Engineer: The target is ATP synthase subunit delta from Brevibacillus brevis.

Target sequence: MSSAVGKRYARALFEVASERSKIDQVEADLGAIVEAVEGNEDLKKIMLHPHIAADAKATLADELFKSHVGEEAFNFLNVLIENGREVDLVDIYRSFVQLANEARGFADAIVTSAKPLSTEEQNELAEKFGQTLNKKLRMTAVVDPAILGGVIIKIGDRLYDGSLKTKLETFAQKA

Starting minibinder: MTLEEFLQSKAFTEQLKKLLKEAHAIAEEQSKGMSPGEKAMKKIKMKVRAAKEYFLAVEEAFAAQ

Modelled complex:
Amino acid sequence: MSSAVGKRYARALFEVASERSKIDQVEADLGAIVEAVEGNEDLKKIMLHPHIAADAKATLADELFKSHVGEEAFNFLNVLIENGREVDLVDIYRSFVQLANEARGFADAIVTSAKPLSTEEQNELAEKFGQTLNKKLRMTAVVDPAILGGVIIKIGDRLYDGSLKTKLETFAQKA
Amino acid sequence: MTLEEFLQSKAFTEQLKKLLKEAHAIAEEQSKGMSPGEKAMKKIKMKVRAAKEYFLAVEEAFAAQ
């Protein structure tokens, strides 16, 4: 029953993380907790021990994690300890990662510019458009001097044309 | 009192908390001159070691009957 209950815990954390727009942060924080516990046999033995009291495990979690992870992941770990579900931590993390990956979705984006974009410029565009669209953009850069300036971004079959060429053509049509 | 009962007691938890705070203070002193990342790792290592050593000592005391 732990795997089914573990999926319910992961869904609950995911909904909180999504509501607060902190999916990436919560995934990273929960992953750091998992890595610490799974990477240290002594810590794992104590944290997952069937007879050590929940308040002792919570005390250890406070000392190790409270200042190193955000409140969502930290409070969630304490909920698991309180309910005796810390043994399911790895399964819960894997389920959370699956939910986070599903929510991220990919959108392929082609950015066309008159001059080559630096890596930093490409990353800024991907981040800004990704946040606006709530998707992770895979950017391909294309150079086309004929647009004169600005950028054209194609995401799926949508086109966002901010090129200088288009602005000049629009003005040429007006009286 | 059995091992299981002691591990669930407030006495166990309070001693663990004391030892973790002592380990933190010792690690802070021993990490002078280290980078922030090295200091953090030292503190984590010493706290985990203190918890392990206390837990093993408790197990041995109850096994000695």

Analyst: All structures and binding outcomes here are computed predictions, not measurements.

Engineer: The first design carries K17L. The binder's Lys17, in its second helix, rests against the target's Thr59. What does leucine do there?

Analyst: It is predicted to be helpful. Leu17 keeps the Thr59 contact and also reaches the target's Glu63. Leucine probably fits well against the nonpolar parts of these polar side chains. This design becomes the parent, the best so far and the basis for comparison.

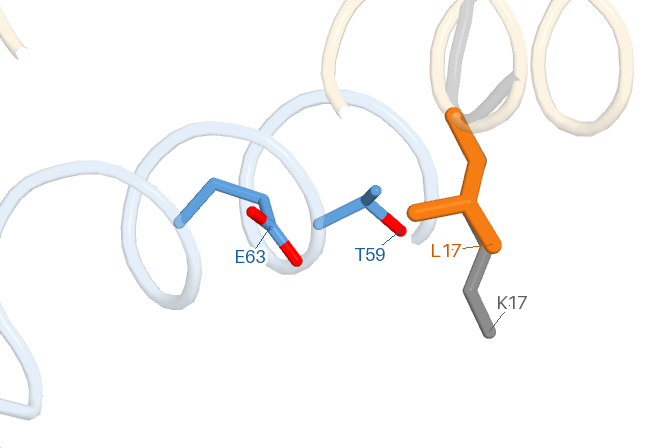
K17L beside Thr59 and Glu63, with the old side chain gray, the new one orange and target residues blue. Only one of the repeated predictions is pictured each time, with dashes for its possible hydrogen bonds; some don't hold up in repeat predictions, and the text doesn't count them.

Engineer: One turn along, the binder's Leu20 lies against the target's Leu60 and Glu63. How does L20A fare?

Analyst: The predicted effect is strongly negative. The binder can no longer be placed on the target with confidence, so there are no new contacts to describe. Alanine presumably leaves empty the space that leucine fills. The parent keeps Leu20.

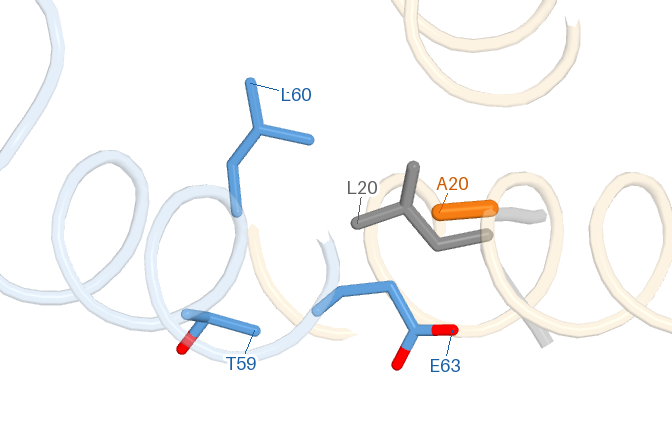
L20A with the target's Thr59, Leu60 and Glu63.

Engineer: In the binder's third helix, Lys52 touches the target's Asp42 and forms a salt bridge with it. What about K52I?

Analyst: That is expected to enhance affinity. Ile52 gives up the salt bridge but still touches Asp42 and adds the target's Ile46, which the binder's Phe55 now meets too. Covering this hydrophobic spot seems worth more than the charge pair. K52I joins K17L in the parent.

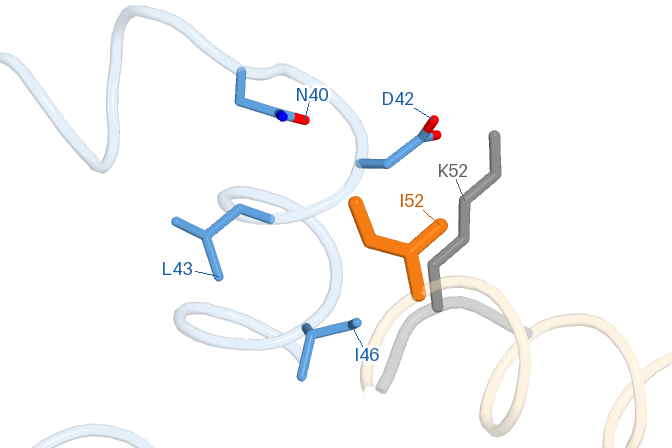
K52I among the target's Asn40, Asp42, Leu43 and Ile46.

Engineer: Leu7, in the binder's first helix, sits against His51 and Ile52 in a target loop, with a backbone hydrogen bond to that loop's Ala53. What happens with L7D?

Analyst: It is predicted to be very harmful, and no reliable bound arrangement emerges. A short, charged aspartate is probably a poor partner for Ile52, since it would have to shed water while offering little nonpolar surface. Leu7 stays.

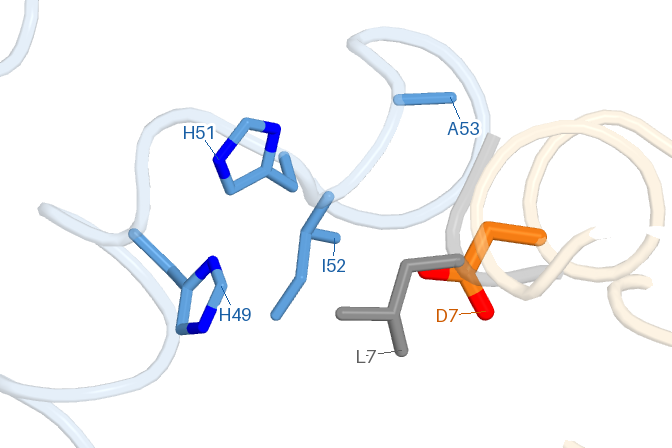
L7D near the target's His49, His51, Ile52 and Ala53.

Engineer: The binder's Ile44, in the third helix, contacts the target's His68. How does I44F compare with the parent?

Analyst: Its predicted effect is positive. Phe44 lies against the target's Leu64 and Phe65 in place of His68, which suggests that the larger ring reaches a hydrophobic patch isoleucine misses. The parent now carries K17L, K52I and I44F.

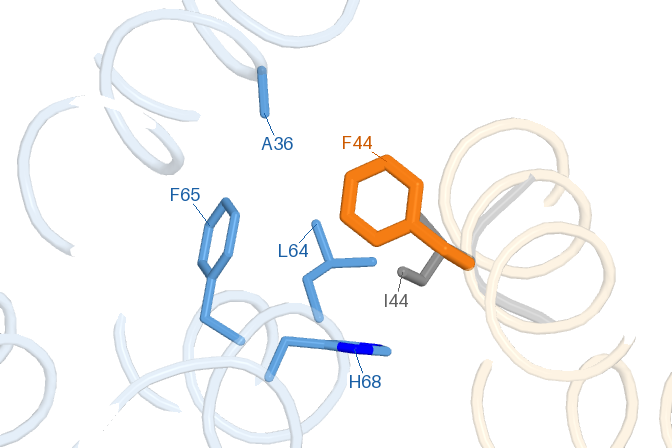
I44F with the target's Ala36, Leu64, Phe65 and His68.

Engineer: A turn earlier, the binder's Ala40 only grazes the target's His68. What does A40R do?

Analyst: It is expected to leave affinity about the same. Arg40 makes fuller contact with His68, and the binder's Glu4 gains a hydrogen bond to the target's His51. These additions bring no evident benefit, so the replacement is not carried forward.

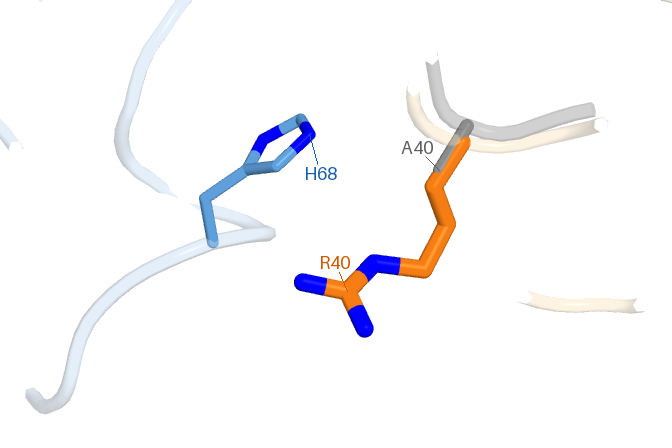
A40R beside the target's His68.

Engineer: And E53N? The binder's Glu53, also in the third helix, has no lasting contact with the target.

Analyst: The predicted effect is neutral. Asn53 has no stable partner on the target either, which likely explains why removing the charge matters little. The parent is unchanged.

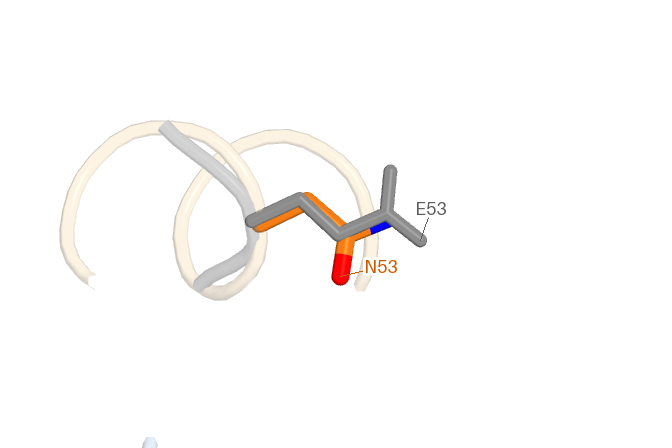
E53N on the binder, with no target residue close enough to be drawn.

Engineer: L20S puts serine where the binder's Leu20 meets the target's Leu60 and Glu63. What follows?

Analyst: It is expected to reduce affinity. Ser20 touches Glu63 and hydrogen bonds to it, but loses Leu60, and the binder's Lys47 loses its salt bridge to Glu63. New contacts elsewhere, including the binder's Ala51 against Leu60, apparently cannot replace leucine's bulk. The hydrogen bond may be why serine costs less than alanine. Leu20 remains.

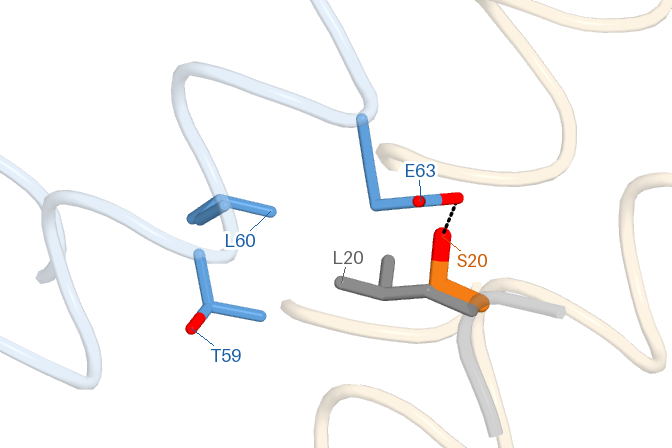
L20S next to the target's Thr59, Leu60 and Glu63.

Engineer: The binder's Glu4, in the first helix, leans on the target's His51. Does E4Q change anything?

Analyst: It is predicted to be harmless, with no gain. Gln4 keeps the His51 contact, so the negative charge seems unnecessary. The binder's Ile52 also picks up the target's Leu43, but the parent stays as it is.

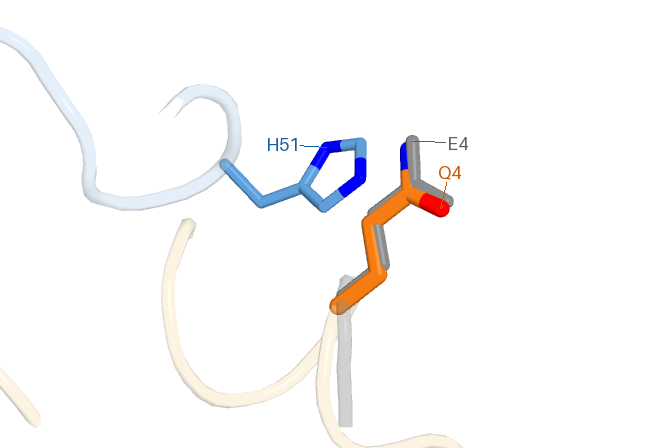
E4Q beside the target's His51.

Engineer: What about L7Y, where the binder's leucine covers the target's His51 and Ile52?

Analyst: Affinity is expected to hold roughly steady. Tyr7 retains both contacts and the backbone bond to the target's Ala53, and adds His49 in the same loop. Elsewhere, the binder's Glu59 loses a salt bridge to the target's Lys45. An aromatic ring appears to be an adequate substitute, though the parent keeps leucine.

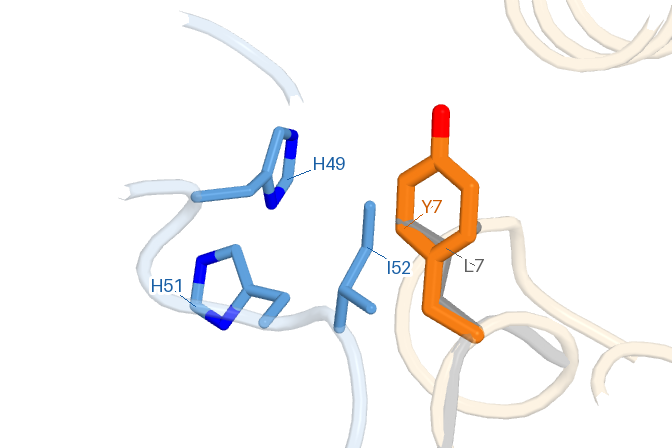
L7Y with the target's His49, His51 and Ile52.

Engineer: That salt bridge to the target's Lys45 comes from near the end of the binder's third helix. How does E59V do?

Analyst: The predicted effect is negative. Val59 makes no steady contact with the target, and the binder's Phe55 also loses touch with Lys45. Glutamate may both pair with the lysine and hold it against the ring. Glu59 is retained.

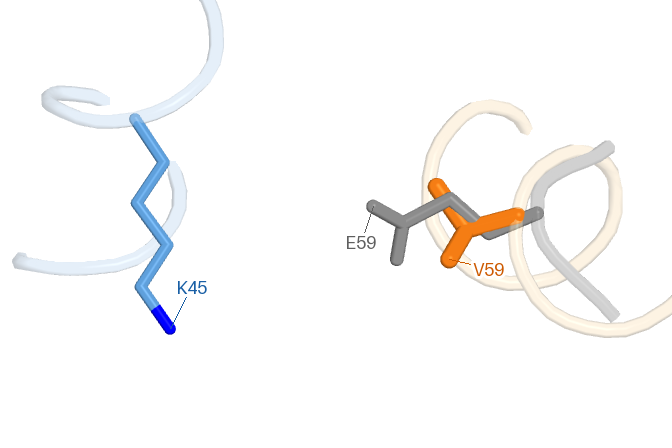
E59V near the target's Lys45.

Engineer: Next is L7S, again replacing the binder's leucine against the target's His51 and Ile52. What is the outcome?

Analyst: It is expected to reduce affinity sharply. Ser7 keeps the backbone bond to the target's Ala53 but loses the packing against His51 and Ile52. The binder's Phe12 also comes away from Ile52, and contacts shift along the third helix. Taken with aspartate and tyrosine, this suggests the loop needs a large, mostly nonpolar partner. The design is set aside.

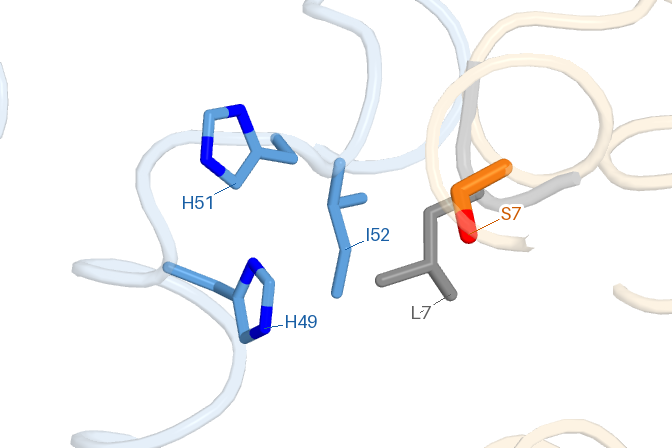
L7S alongside the target's His49, His51 and Ile52.

Engineer: What if E4H replaces the binder's glutamate that touches the target's His51?

Analyst: That has a neutral predicted effect. His4 sits against His51 and hydrogen bonds to it. Glutamate, glutamine and histidine all fare alike, perhaps because water competes for hydrogen bonds here. Glu4 stays in the parent.

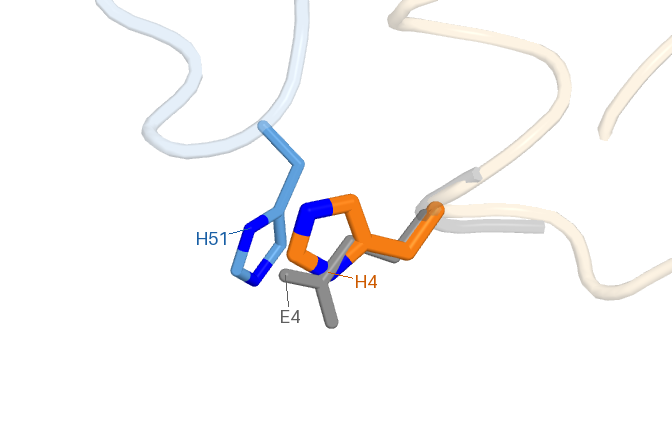
E4H next to the target's His51.

Engineer: The parent's Ile52 contacts the target's Asp42 and Ile46. How does I52R turn out?

Analyst: It is predicted to be harmful. Arg52 forms a salt bridge with Asp42, but loses Ile46 and brings its positive charge near the target's Lys45. Among other shifts, the binder's Phe55 loses both Lys45 and Ile46. Lysine and arginine each trail isoleucine, so hydrophobic packing probably matters more here than pairing with Asp42. Ile52 is kept.

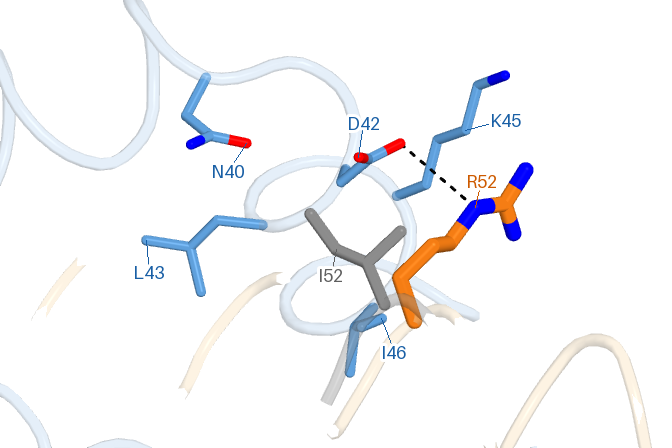
I52R among the target's Asp42, Leu43, Lys45 and Ile46.

Engineer: And L20Q, at the binder's leucine against the target's Leu60 and Glu63?

Analyst: Here the predicted effect is negative. Gln20 reaches both residues, but the salt bridge from the binder's Lys47 to Glu63 is lost. Reach alone seems insufficient, as a polar amide probably suits Leu60 less well than leucine does. The parent is unchanged.

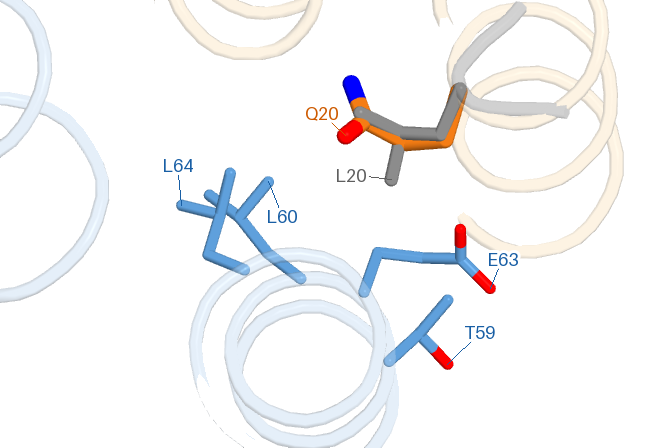
L20Q with the target's Thr59, Leu60, Glu63 and Leu64.

Engineer: Ala51, in the binder's third helix, just brushes the target's Ile46 and Leu60. What does A51I bring?

Analyst: It is predicted to be harmless, but no more than that. Ile51 settles against Leu60, while the binder's Leu16 loses the target's Ala56. The gain and loss may cancel, and Ala51 remains.

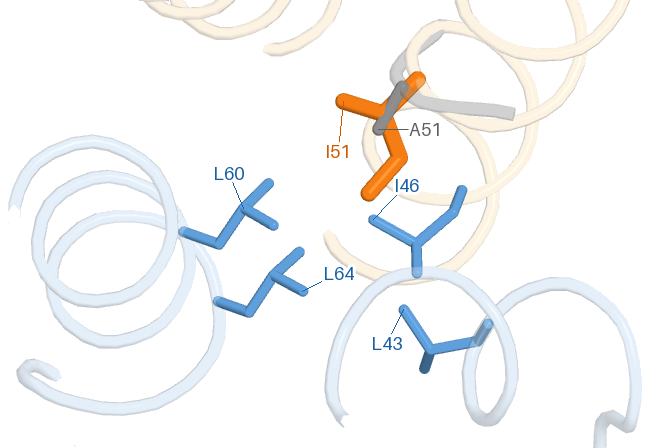
A51I amid the target's Leu43, Ile46, Leu60 and Leu64.

Engineer: The parent's Leu17 spans the target's Thr59 and Glu63. How about L17V?

Analyst: Valine is expected to reduce affinity. It touches Thr59 but not Glu63, as lysine does in the starting design, which points to the value of spanning both. Valine is also less favorable in helices, which may contribute. Leu17 stays.

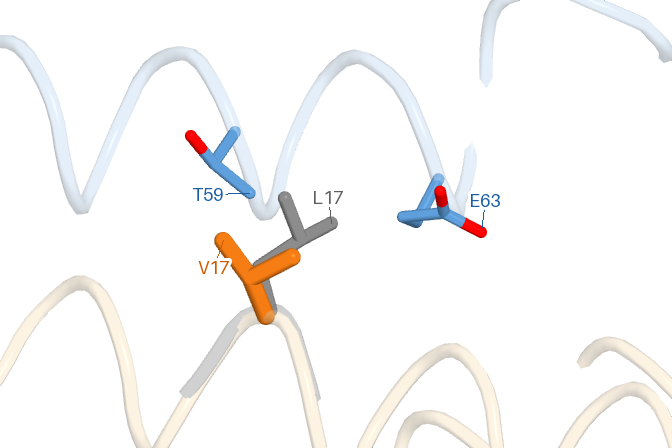
L17V beside the target's Thr59 and Glu63.

Engineer: The parent's Phe44 rests on the target's Leu64 and Phe65. What does F44L do?

Analyst: The replacement is predicted to be harmful. Leu44 holds on to Leu64 but loses Phe65. Neither leucine nor isoleucine matches phenylalanine here, probably because its ring offers more reach and an aromatic partner for Phe65. Phe44 is retained.

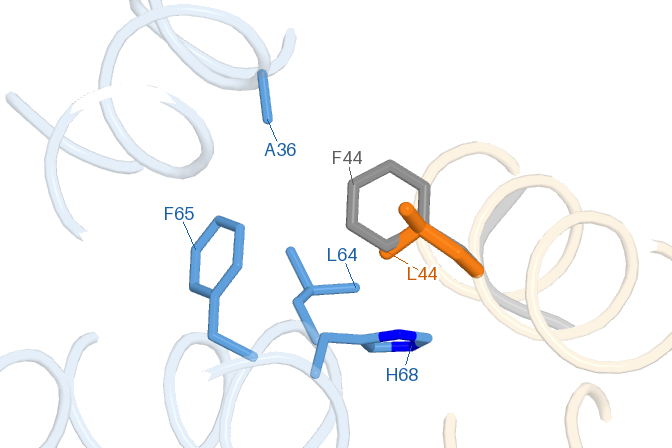
F44L near the target's Ala36, Leu64, Phe65 and His68.

Engineer: Which design is best overall?

Analyst: The one combining K17L, I44F and K52I, which together are expected to enhance affinity greatly over the start.

Its sequence: MTLEEFLQSKAFTEQLLKLLKEAHAIAEEQSKGMSPGEKAMKKFKMKVRAAIEYFLAVEEAFAAQ

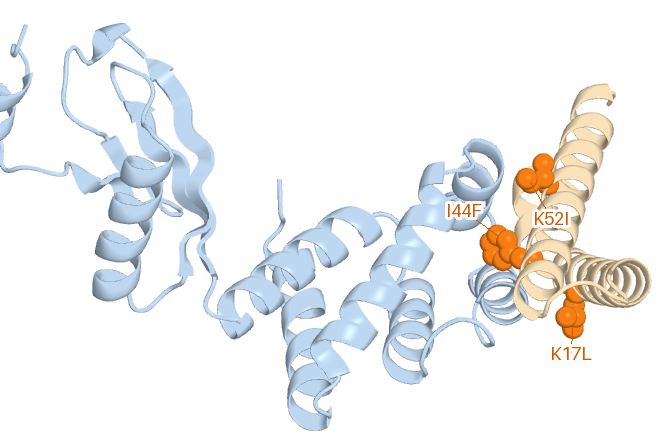
The final complex, with the target pale blue, the binder pale orange and side chains that differ from the start as orange spheres.

Engineer: So what does this target want from a binder?

Analyst: The predictions favor sizable hydrophobic side chains at several binder positions. Position 7 takes leucine or tyrosine against the target's His51 and Ile52. Leucines at 17 and 20 suit the target helix bearing Thr59, Leu60 and Glu63. Phenylalanine at 44 reaches the target's Leu64 and Phe65, and isoleucine at 52 covers its Ile46. Glutamate at 59 is favored for pairing with the target's Lys45. The binder's Phe12, Thr13, Leu16, Lys21, Lys47, Val48 and Phe55 also line the modelled interface, though no replacement tests them.

The predictions disfavor serine or aspartate at binder position 7, small or polar residues at 20, positive charge at 52, lysine or valine at 17, smaller aliphatic residues at 44, and valine at 59. Positions 4, 40, 51 and 53 tolerate the replacements tried without gaining from them. Overall, the predictions favor covering the target's hydrophobic patches, and avoiding a hydrogen bond or salt bridge that comes at the cost of that cover.